# Fitting a minibinder to the strand edge of a yeast BolA protein

A glutamine projects from an exposed strand of the target, with its amide free to form hydrogen bonds and its stem available for packing. The target is a BolA protein from the Candida/Lodderomyces clade, and the binder is an 89-residue miniprotein. All structures here are computed, and each edit's effect is inferred from the predicted interface rather than measured.

Target sequence: MFRRCIKSMSTSVSTKGPIETSIANKLTTNFKPTFLEVRNDSHKHAGHHGLRGATNTTESHFFVKMQSEAFNGLNLPSRHRLVYGALDDEFKNHGLHALQMKLKGTNETMN

Starting binder: QIYIEDYEGYLRLESGDIFLELEFDENGEIESIDKSENVEVEVKDGILRILIFSDNGNAVIIVIEYKKYSTQQVKDFIKSVFRDFMERQ

Predicted complex (target, then binder):
């Protein structure tokens, strides 16, 4: 029973925020992934280089690595459109500004 | 190798076969877009949306309410995300 992706956190510094939680929940619900990694990159990539004065500076940058049958047979633009659509509210209303994605079907290597 | 040109009213980003060129007018509106086929750009309702695909099958999407920020802030944000994305490829 070991399907946990390493989101191993030295979470001793912080708990997951509402946007990270919502991303993970929505991706799980919409794609039923066989692998999912959601990483908040906001603090690592120097919020001081971006949109100073933005209302969201702590959960504005994410990386997602995901494997799902939902991507089988889809080209990259189609996969991206599905994920972008699933997270529409986060982009439009909650200050998600950058999302890096690695999206694979279950018939592909997850490197 | 990442190549960036940032002049008043102008931004060009380039790495390998990926490029994006934006021109901004005096009011910060986007006046011109030129890009490679692996870059998609949409400007709608005050929102700038940029999608970049790499040959590795990775992608990054950038979404900015660009009217809320100075042109230089918008450019700095785009540069920061682009640099981070390409350095990981």
């Amino acid at each position: 029973m070991f399907r946990r992706c390493i989101k191993s956190m030295s979470t001793s510094v912080s708990t997951k925020g509402p946007i990270e939680t919502s991303i993970a929940n929505k991706l799980t619900t919409n794609f039923k992934p066989t692998f999912l990694e959601v990483r908040n990159d906001s603090h690592k990539h120097a919020g001081h280089h971006g949109l100073r004065g933005a209302t969201n500076t702590t959960e504005s940058h994410f990386f997602v690595k995901m494997q799902s049958e939902a991507f089988n047979g889809l080209n990259l633009p189609s996969r991206h459109r599905l994920v972008y659509g699933a997270l529409d509210d986060e982009f439009k209303n909650h200050g998600l500004h950058a999302l890096q994605m690695k999206l694979k079907g279950t018939n592909e290597t997850m490197n | 190798q990442i190549y960036i040109e940032d002049y008043e009213g102008y931004l060009r980003l380039e790495s390998g076969d990926i490029f994006l060129e934006l021109e901004f007018d005096e009011n910060g509106e986007i006046e011109s877009i030129d890009k490679s086929e692996n870059v998609e750009v949409e400007v709608k309702d005050g929102i700038l949306r940029i999608l970049i695909f790499s040959d590795n099958g990775n992608a990054v999407i950038i979404v900015i309410e660009y009217k809320k920020y100075s042109t230089q802030q918008v450019k700095d944000f785009i540069k920061s995300v682009f640099r981070d994305f390409m350095e990981r490829q």

The glutamine is the target's Q100. The binder's seventh strand runs alongside it, with A59, I61 and V63 making backbone hydrogen bonds to target M101, L99 and H97. On one side of this pairing, the binder's sixth and seventh strands meet target helix residues, including H80, Y84 and F91. On the other, the binder's helix lies against Q100 and a target loop containing H49, L51 and R52.

## Step 1: F85T/R88Y

The F85T/R88Y binder is predicted to underperform the starting design by a wide margin. Both original helix residues rest against target Q100. The threonine hydrogen-bonds to it instead, the tyrosine only grazes target K44, and binder D84 loses its own bond to Q100. Stripping the packing from this glutamine may cost more than a new hydrogen bond repays.

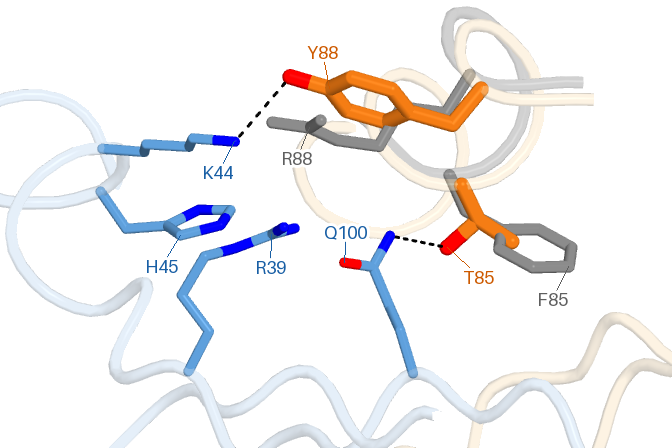
F85T/R88Y near target R39, K44, H45 and Q100, with old side chains in gray, new ones in orange and target residues in blue. Only one of the repeated predictions is pictured each time, with dashes for its possible hydrogen bonds; only those that persist from model to model count as bonds in the text.

## Step 2: V60L/V81Q

If we introduce V60L/V81Q, we can expect steady binding. On the pairing strand, leucine only brushes target L99 and Q100, where valine sat against Q100. In the helix, the new glutamine keeps the contact with target A98 and hydrogen-bonds to H45 and H61. A loss and a gain may cancel, or both may be minor. The starting design stays.

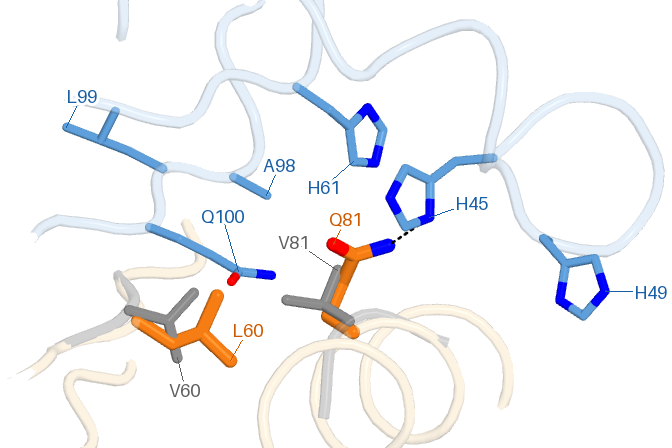
V60L/V81Q with target H45, H61, A98, L99 and Q100.

## Step 3: Y69E/V81M

Set against the best design so far, Y69E/V81M is predicted to bind more weakly. The loop glutamate gives up tyrosine's contact with target A54 but hydrogen-bonds to the backbone of R52 and G53. Methionine reaches beyond target A98 to H45 and H61. Meanwhile, binder N58 and F85 come away from target K102 and Q100, so the new contacts may come at the expense of fit elsewhere.

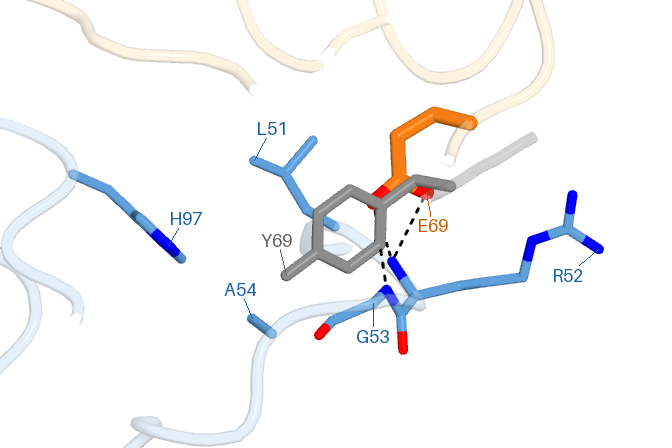
Y69E with target L51, R52, G53 and A54.

## Step 4: G57I/V60Y

The G57I/V60Y variant's predicted affinity sinks far below that of the best design so far. Both strand residues gain contacts, isoleucine with target K104 and tyrosine with A98. However, binder F77 leaves target H61, and D84 loses its hydrogen bond to target Q100. One possibility is that the bulky ring crowds the binder's helix out of position.

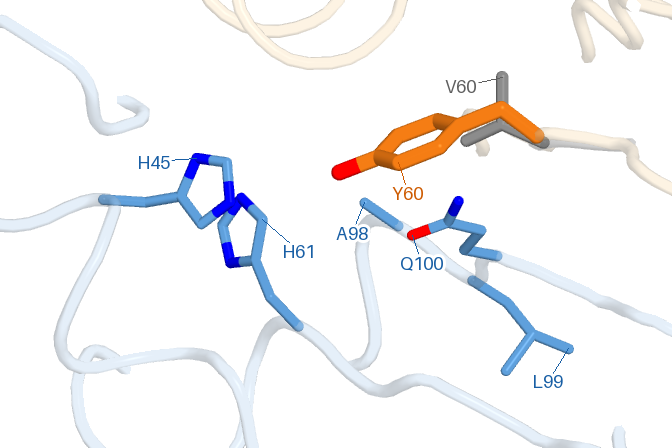
V60Y with target H45, H61, A98, L99 and Q100.

## Step 5: N58Y/F85T

With N58Y/F85T, the modelled binder falls far short of the best design so far. The strand tyrosine keeps asparagine's contact with target K102 and adds F63, while threonine again trades packing against Q100 for a hydrogen bond. Its presence in step 1 as well makes F85T the suspect, although it is never tested alone.

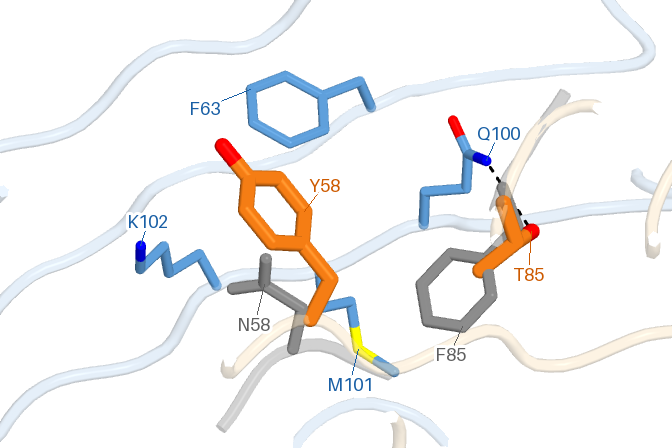
N58Y/F85T with target F63, Q100, M101 and K102.

## Step 6: L51R/V60R

If we introduce L51R/V60R, the prediction is much looser binding. Beforehand, the binder's L51, on the sixth strand, has no consistent target contact, and V60 leans on target Q100. The variant cannot be placed on the target with confidence, so there are no new contacts to interpret. Long, positively charged side chains may be hard to accommodate so near the paired strands.

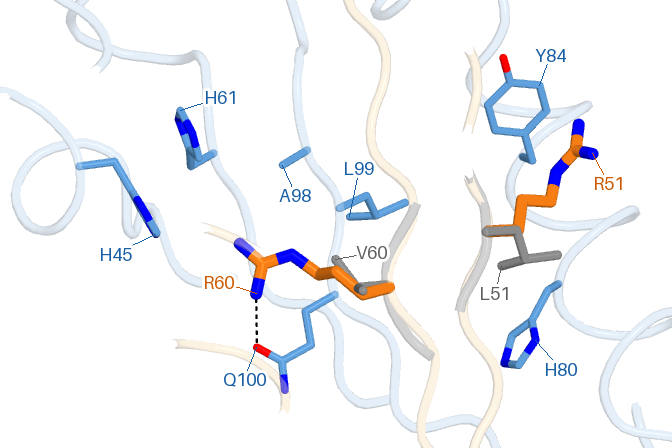
L51R/V60R with target H80, Y84, A98 and Q100.

## Step 7: I62E/V81F

Compared with the best design so far, I62E/V81F is computed to bind far more weakly. Binder I62 originally just skims target H97, while V81 sits against A98. Again, no reliable arrangement emerges for the variant. Glutamate could put a charge where the binder's fold needs a nonpolar residue, or phenylalanine could be too large for the valine's space.

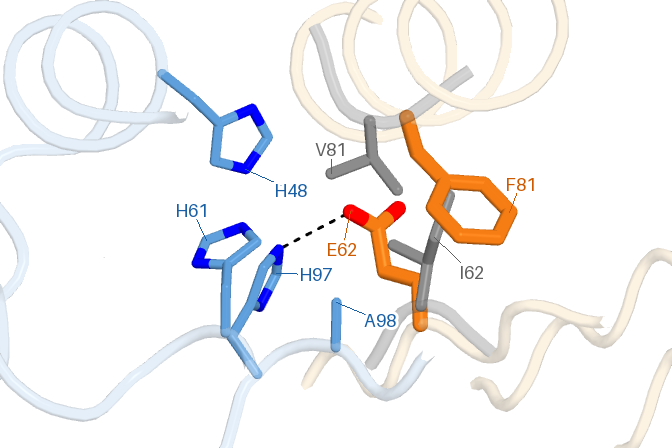
I62E/V81F with target H48, H61, H97 and A98.

## Step 8: V60K

The V60K variant's expected affinity drops far below that of the best design so far. Lysine still lies against target Q100, but binder D84 loses its hydrogen bond there, and binder N58 and F77 part from target K102 and H61. This single edit shows that position 60 is sensitive. Together with the leucine, tyrosine and arginine variants, it suggests a space suited to a modest aliphatic side chain.

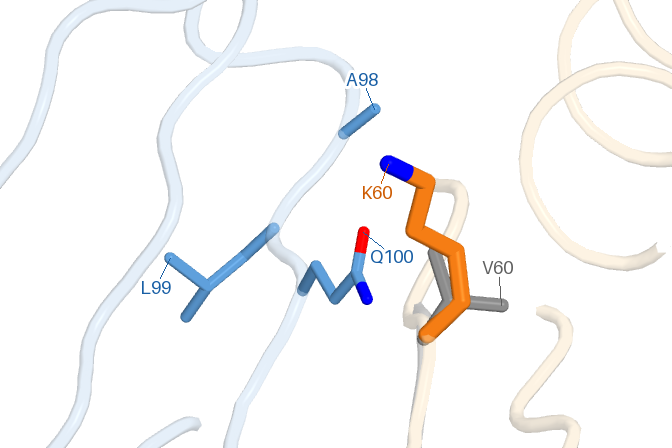
V60K with target A98, L99 and Q100.

## Step 9: F53M/I61M

The F53M/I61M binder is predicted to outperform the best design so far, and both edits carry forward. On the sixth strand, M53 keeps target P77 and H80 but releases L76. Binder M61 retains target Y84, F91 and the backbone bond to L99, while no longer packing against L99 or M101. These losses do not explain the gain, though flexible methionines may settle more comfortably against the target's helices.

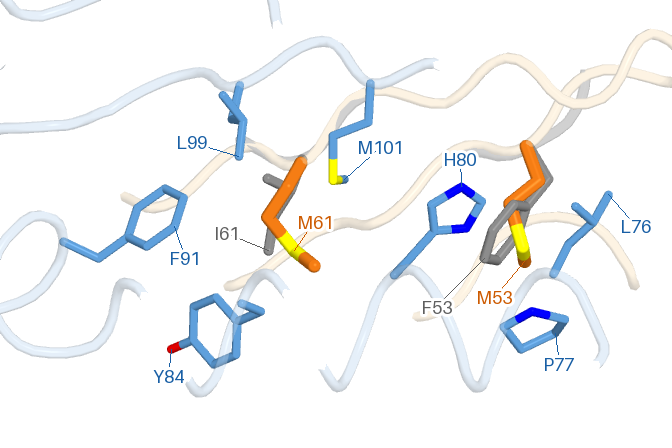
F53M/I61M with target L76, P77, H80, Y84 and F91.

## Step 10: A59G/E65D

If we introduce A59G/E65D, we can expect tighter binding, so this pair is kept too. Glycine preserves the backbone bond to target M101 but lacks the methyl group that by now touches H80, and binder M53 also leaves H80. Further along the strand, aspartate drops glutamate's faint contact with target K92. The contacts offer no clear cause, and neither edit can take the credit alone.

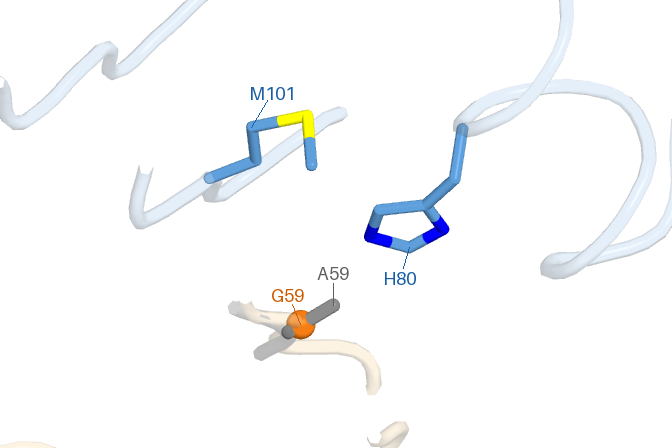
A59G with target H80 and M101.

## Step 11: Y69F/V81W

Next to the best design so far, Y69F/V81W binds far more weakly in the prediction. The loop ring shifts from target L51 to H97, and tryptophan loses valine's seat on A98, only grazing Q100. A hydrogen bond from binder V63 to target H97 disappears, as does a salt bridge between binder R88 and target D41. As in step 7, an aromatic ring may be too bulky for position 81.

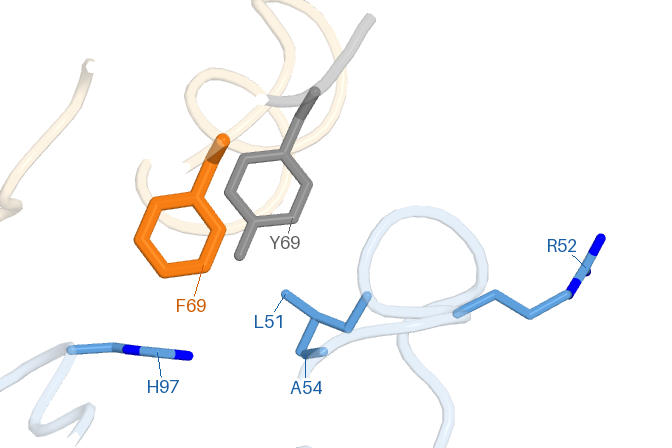
Y69F with target L51, R52, A54 and H97.

## Step 12: S80G

The S80G variant's predicted affinity stays about level with the best design so far, and the edit is not kept. The helix serine's hydrogen bond to target H45 gives way to glancing contacts with H45 and H49, while binder G57 gains a backbone bond to target L103. The serine's bond appears either dispensable or compensated.

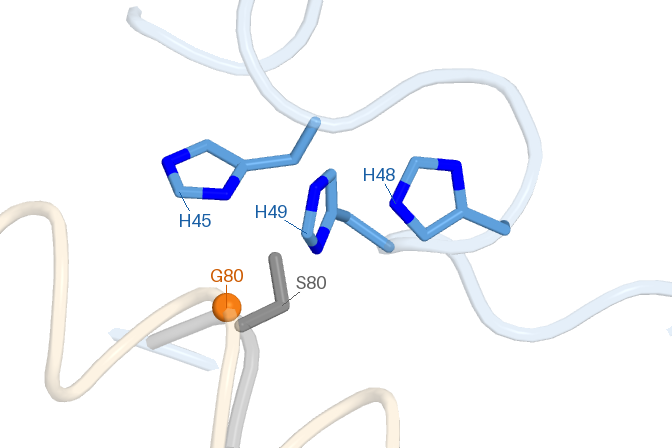
S80G with target H45, H48 and H49.

## Step 13: I62H

With I62H, the binder is predicted to do far worse than the best design so far. Isoleucine hardly contacts target H97, yet histidine leaves the binder's placement uncertain. Since the glutamate variant fares similarly, this position probably needs a hydrophobic, strand-favoring residue to support the binder's own structure.

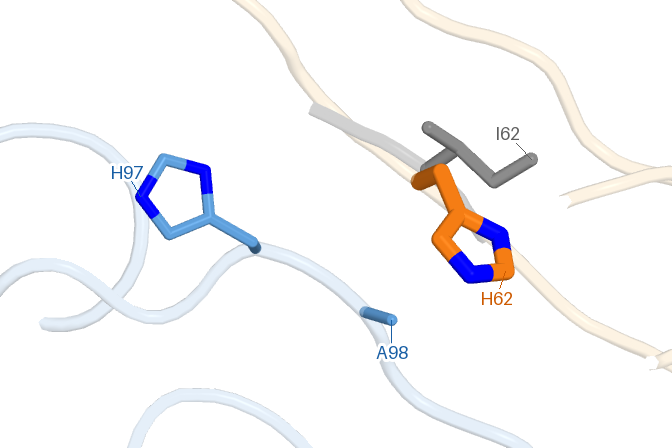
I62H with target H97 and A98.

## Step 14: S54V

If we introduce S54V, modelled binding holds steady. Both serine and valine make only marginal contact with target L76 from the sixth strand, and binder F77 loses target G50 without evident cost. Extra hydrophobic surface presumably achieves little with no partner close by. Serine stays.

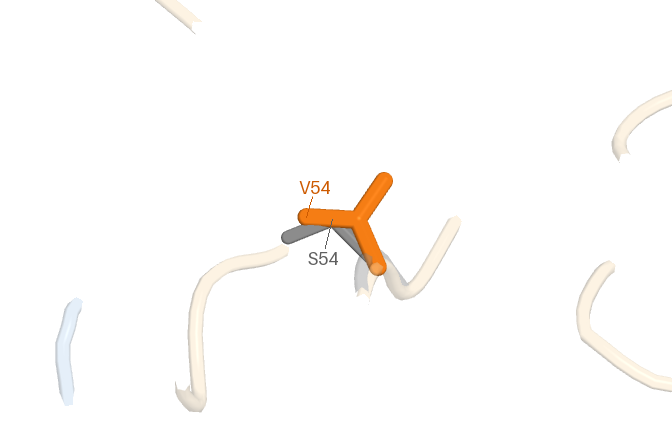
S54V, with no target residue close enough to be drawn.

## Step 15: L51D

Against the best design so far, L51D is predicted to bind more tightly, and it carries forward. The binder's leucine by now rests on target H80, and aspartate keeps that contact while adding a hydrogen bond. Binder M53 and M61 also close in on H80, and M61 exchanges target F91 for M101.

A carboxylate is a natural acceptor for a histidine's ring NH, which plausibly explains the gain. The arginine tried here in step 6 could not play that role.

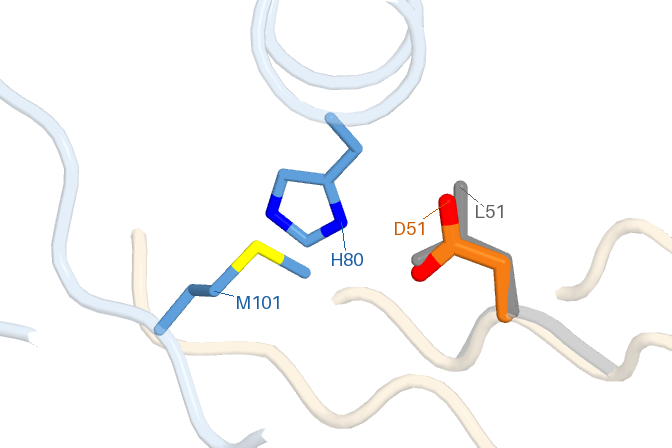
L51D with target H80 and M101.

## Step 16: V63N/F85K

The V63N/F85K variant's computed affinity sinks below that of the best design so far. Asparagine keeps the strand pairing with target H97 and the contact with F91, but hydrogen-bonds to Y84 where valine packed against it. Binder M61 leaves target H80 and M101. Position 85 only skims target Q100 before and after. The target's aromatic patch may prefer a nonpolar partner, although the lysine could also contribute.

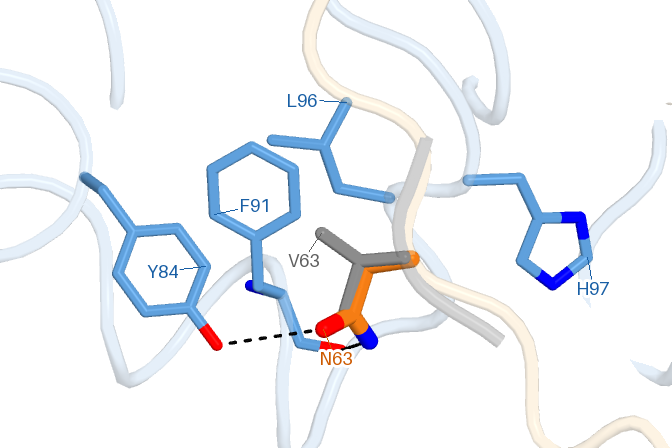
V63N with target Y84, F91, L96 and H97.

## Step 17: E40Y/I47L

The E40Y/I47L binder is predicted to perform like the best design so far, so neither edit is kept. On the fifth strand, tyrosine forfeits a salt bridge to target R81, while leucine on the sixth takes over isoleucine's contact with K92. The bridge may matter little, or new contacts with target K102, L103 and K104 may offset its loss.

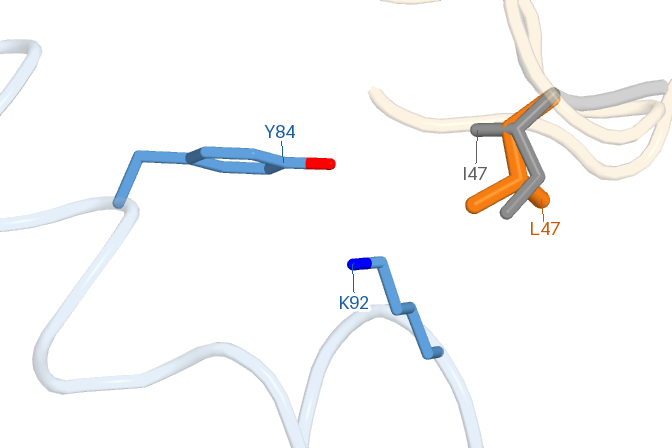
I47L with target Y84 and K92.

## The final design

The best design overall comes from step 15 and carries L51D/F53M/A59G/I61M/E65D. It is predicted to bind far better than the starting design, with a confidently modelled interface.

Final binder: QIYIEDYEGYLRLESGDIFLELEFDENGEIESIDKSENVEVEVKDGILRIDIMSDNGNGVMIVIDYKKYSTQQVKDFIKSVFRDFMERQ

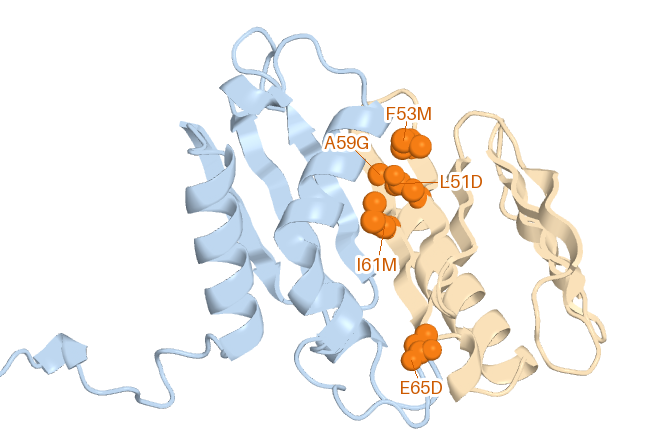
The final complex, with the target in pale blue, the binder in pale orange and side chains that differ from the start as orange spheres.

## What this target wants from a binder

The predictions favor a binder that extends the target's sheet, pairing positions 59, 61 and 63 with target M101, L99 and H97. Along that binder strand, they favor a modest aliphatic residue at 60, isoleucine at 62, and valine at 63 against target Y84 and F91.

Facing target H80, the clearest preference is for a hydrogen-bonding aspartate at binder position 51. Methionines at 53 and 61 are favored as a pair, as are glycine at 59 and aspartate at 65. On the binder's helix, the favored arrangement keeps F77 against target L51, H61 and H97, a compact V81 on target A98, and D84 and R88 bonded to target Q100.

The predictions argue directly against lysine at binder position 60 and histidine at 62. With less certainty, because the edits come in pairs, they discourage arginine or tyrosine at 60, glutamate at 62, asparagine at 63, aromatic rings at 81 and polar replacements for F85. Above all, they disfavor added contacts that come with a disturbed strand pairing or a poorer fit around target Q100.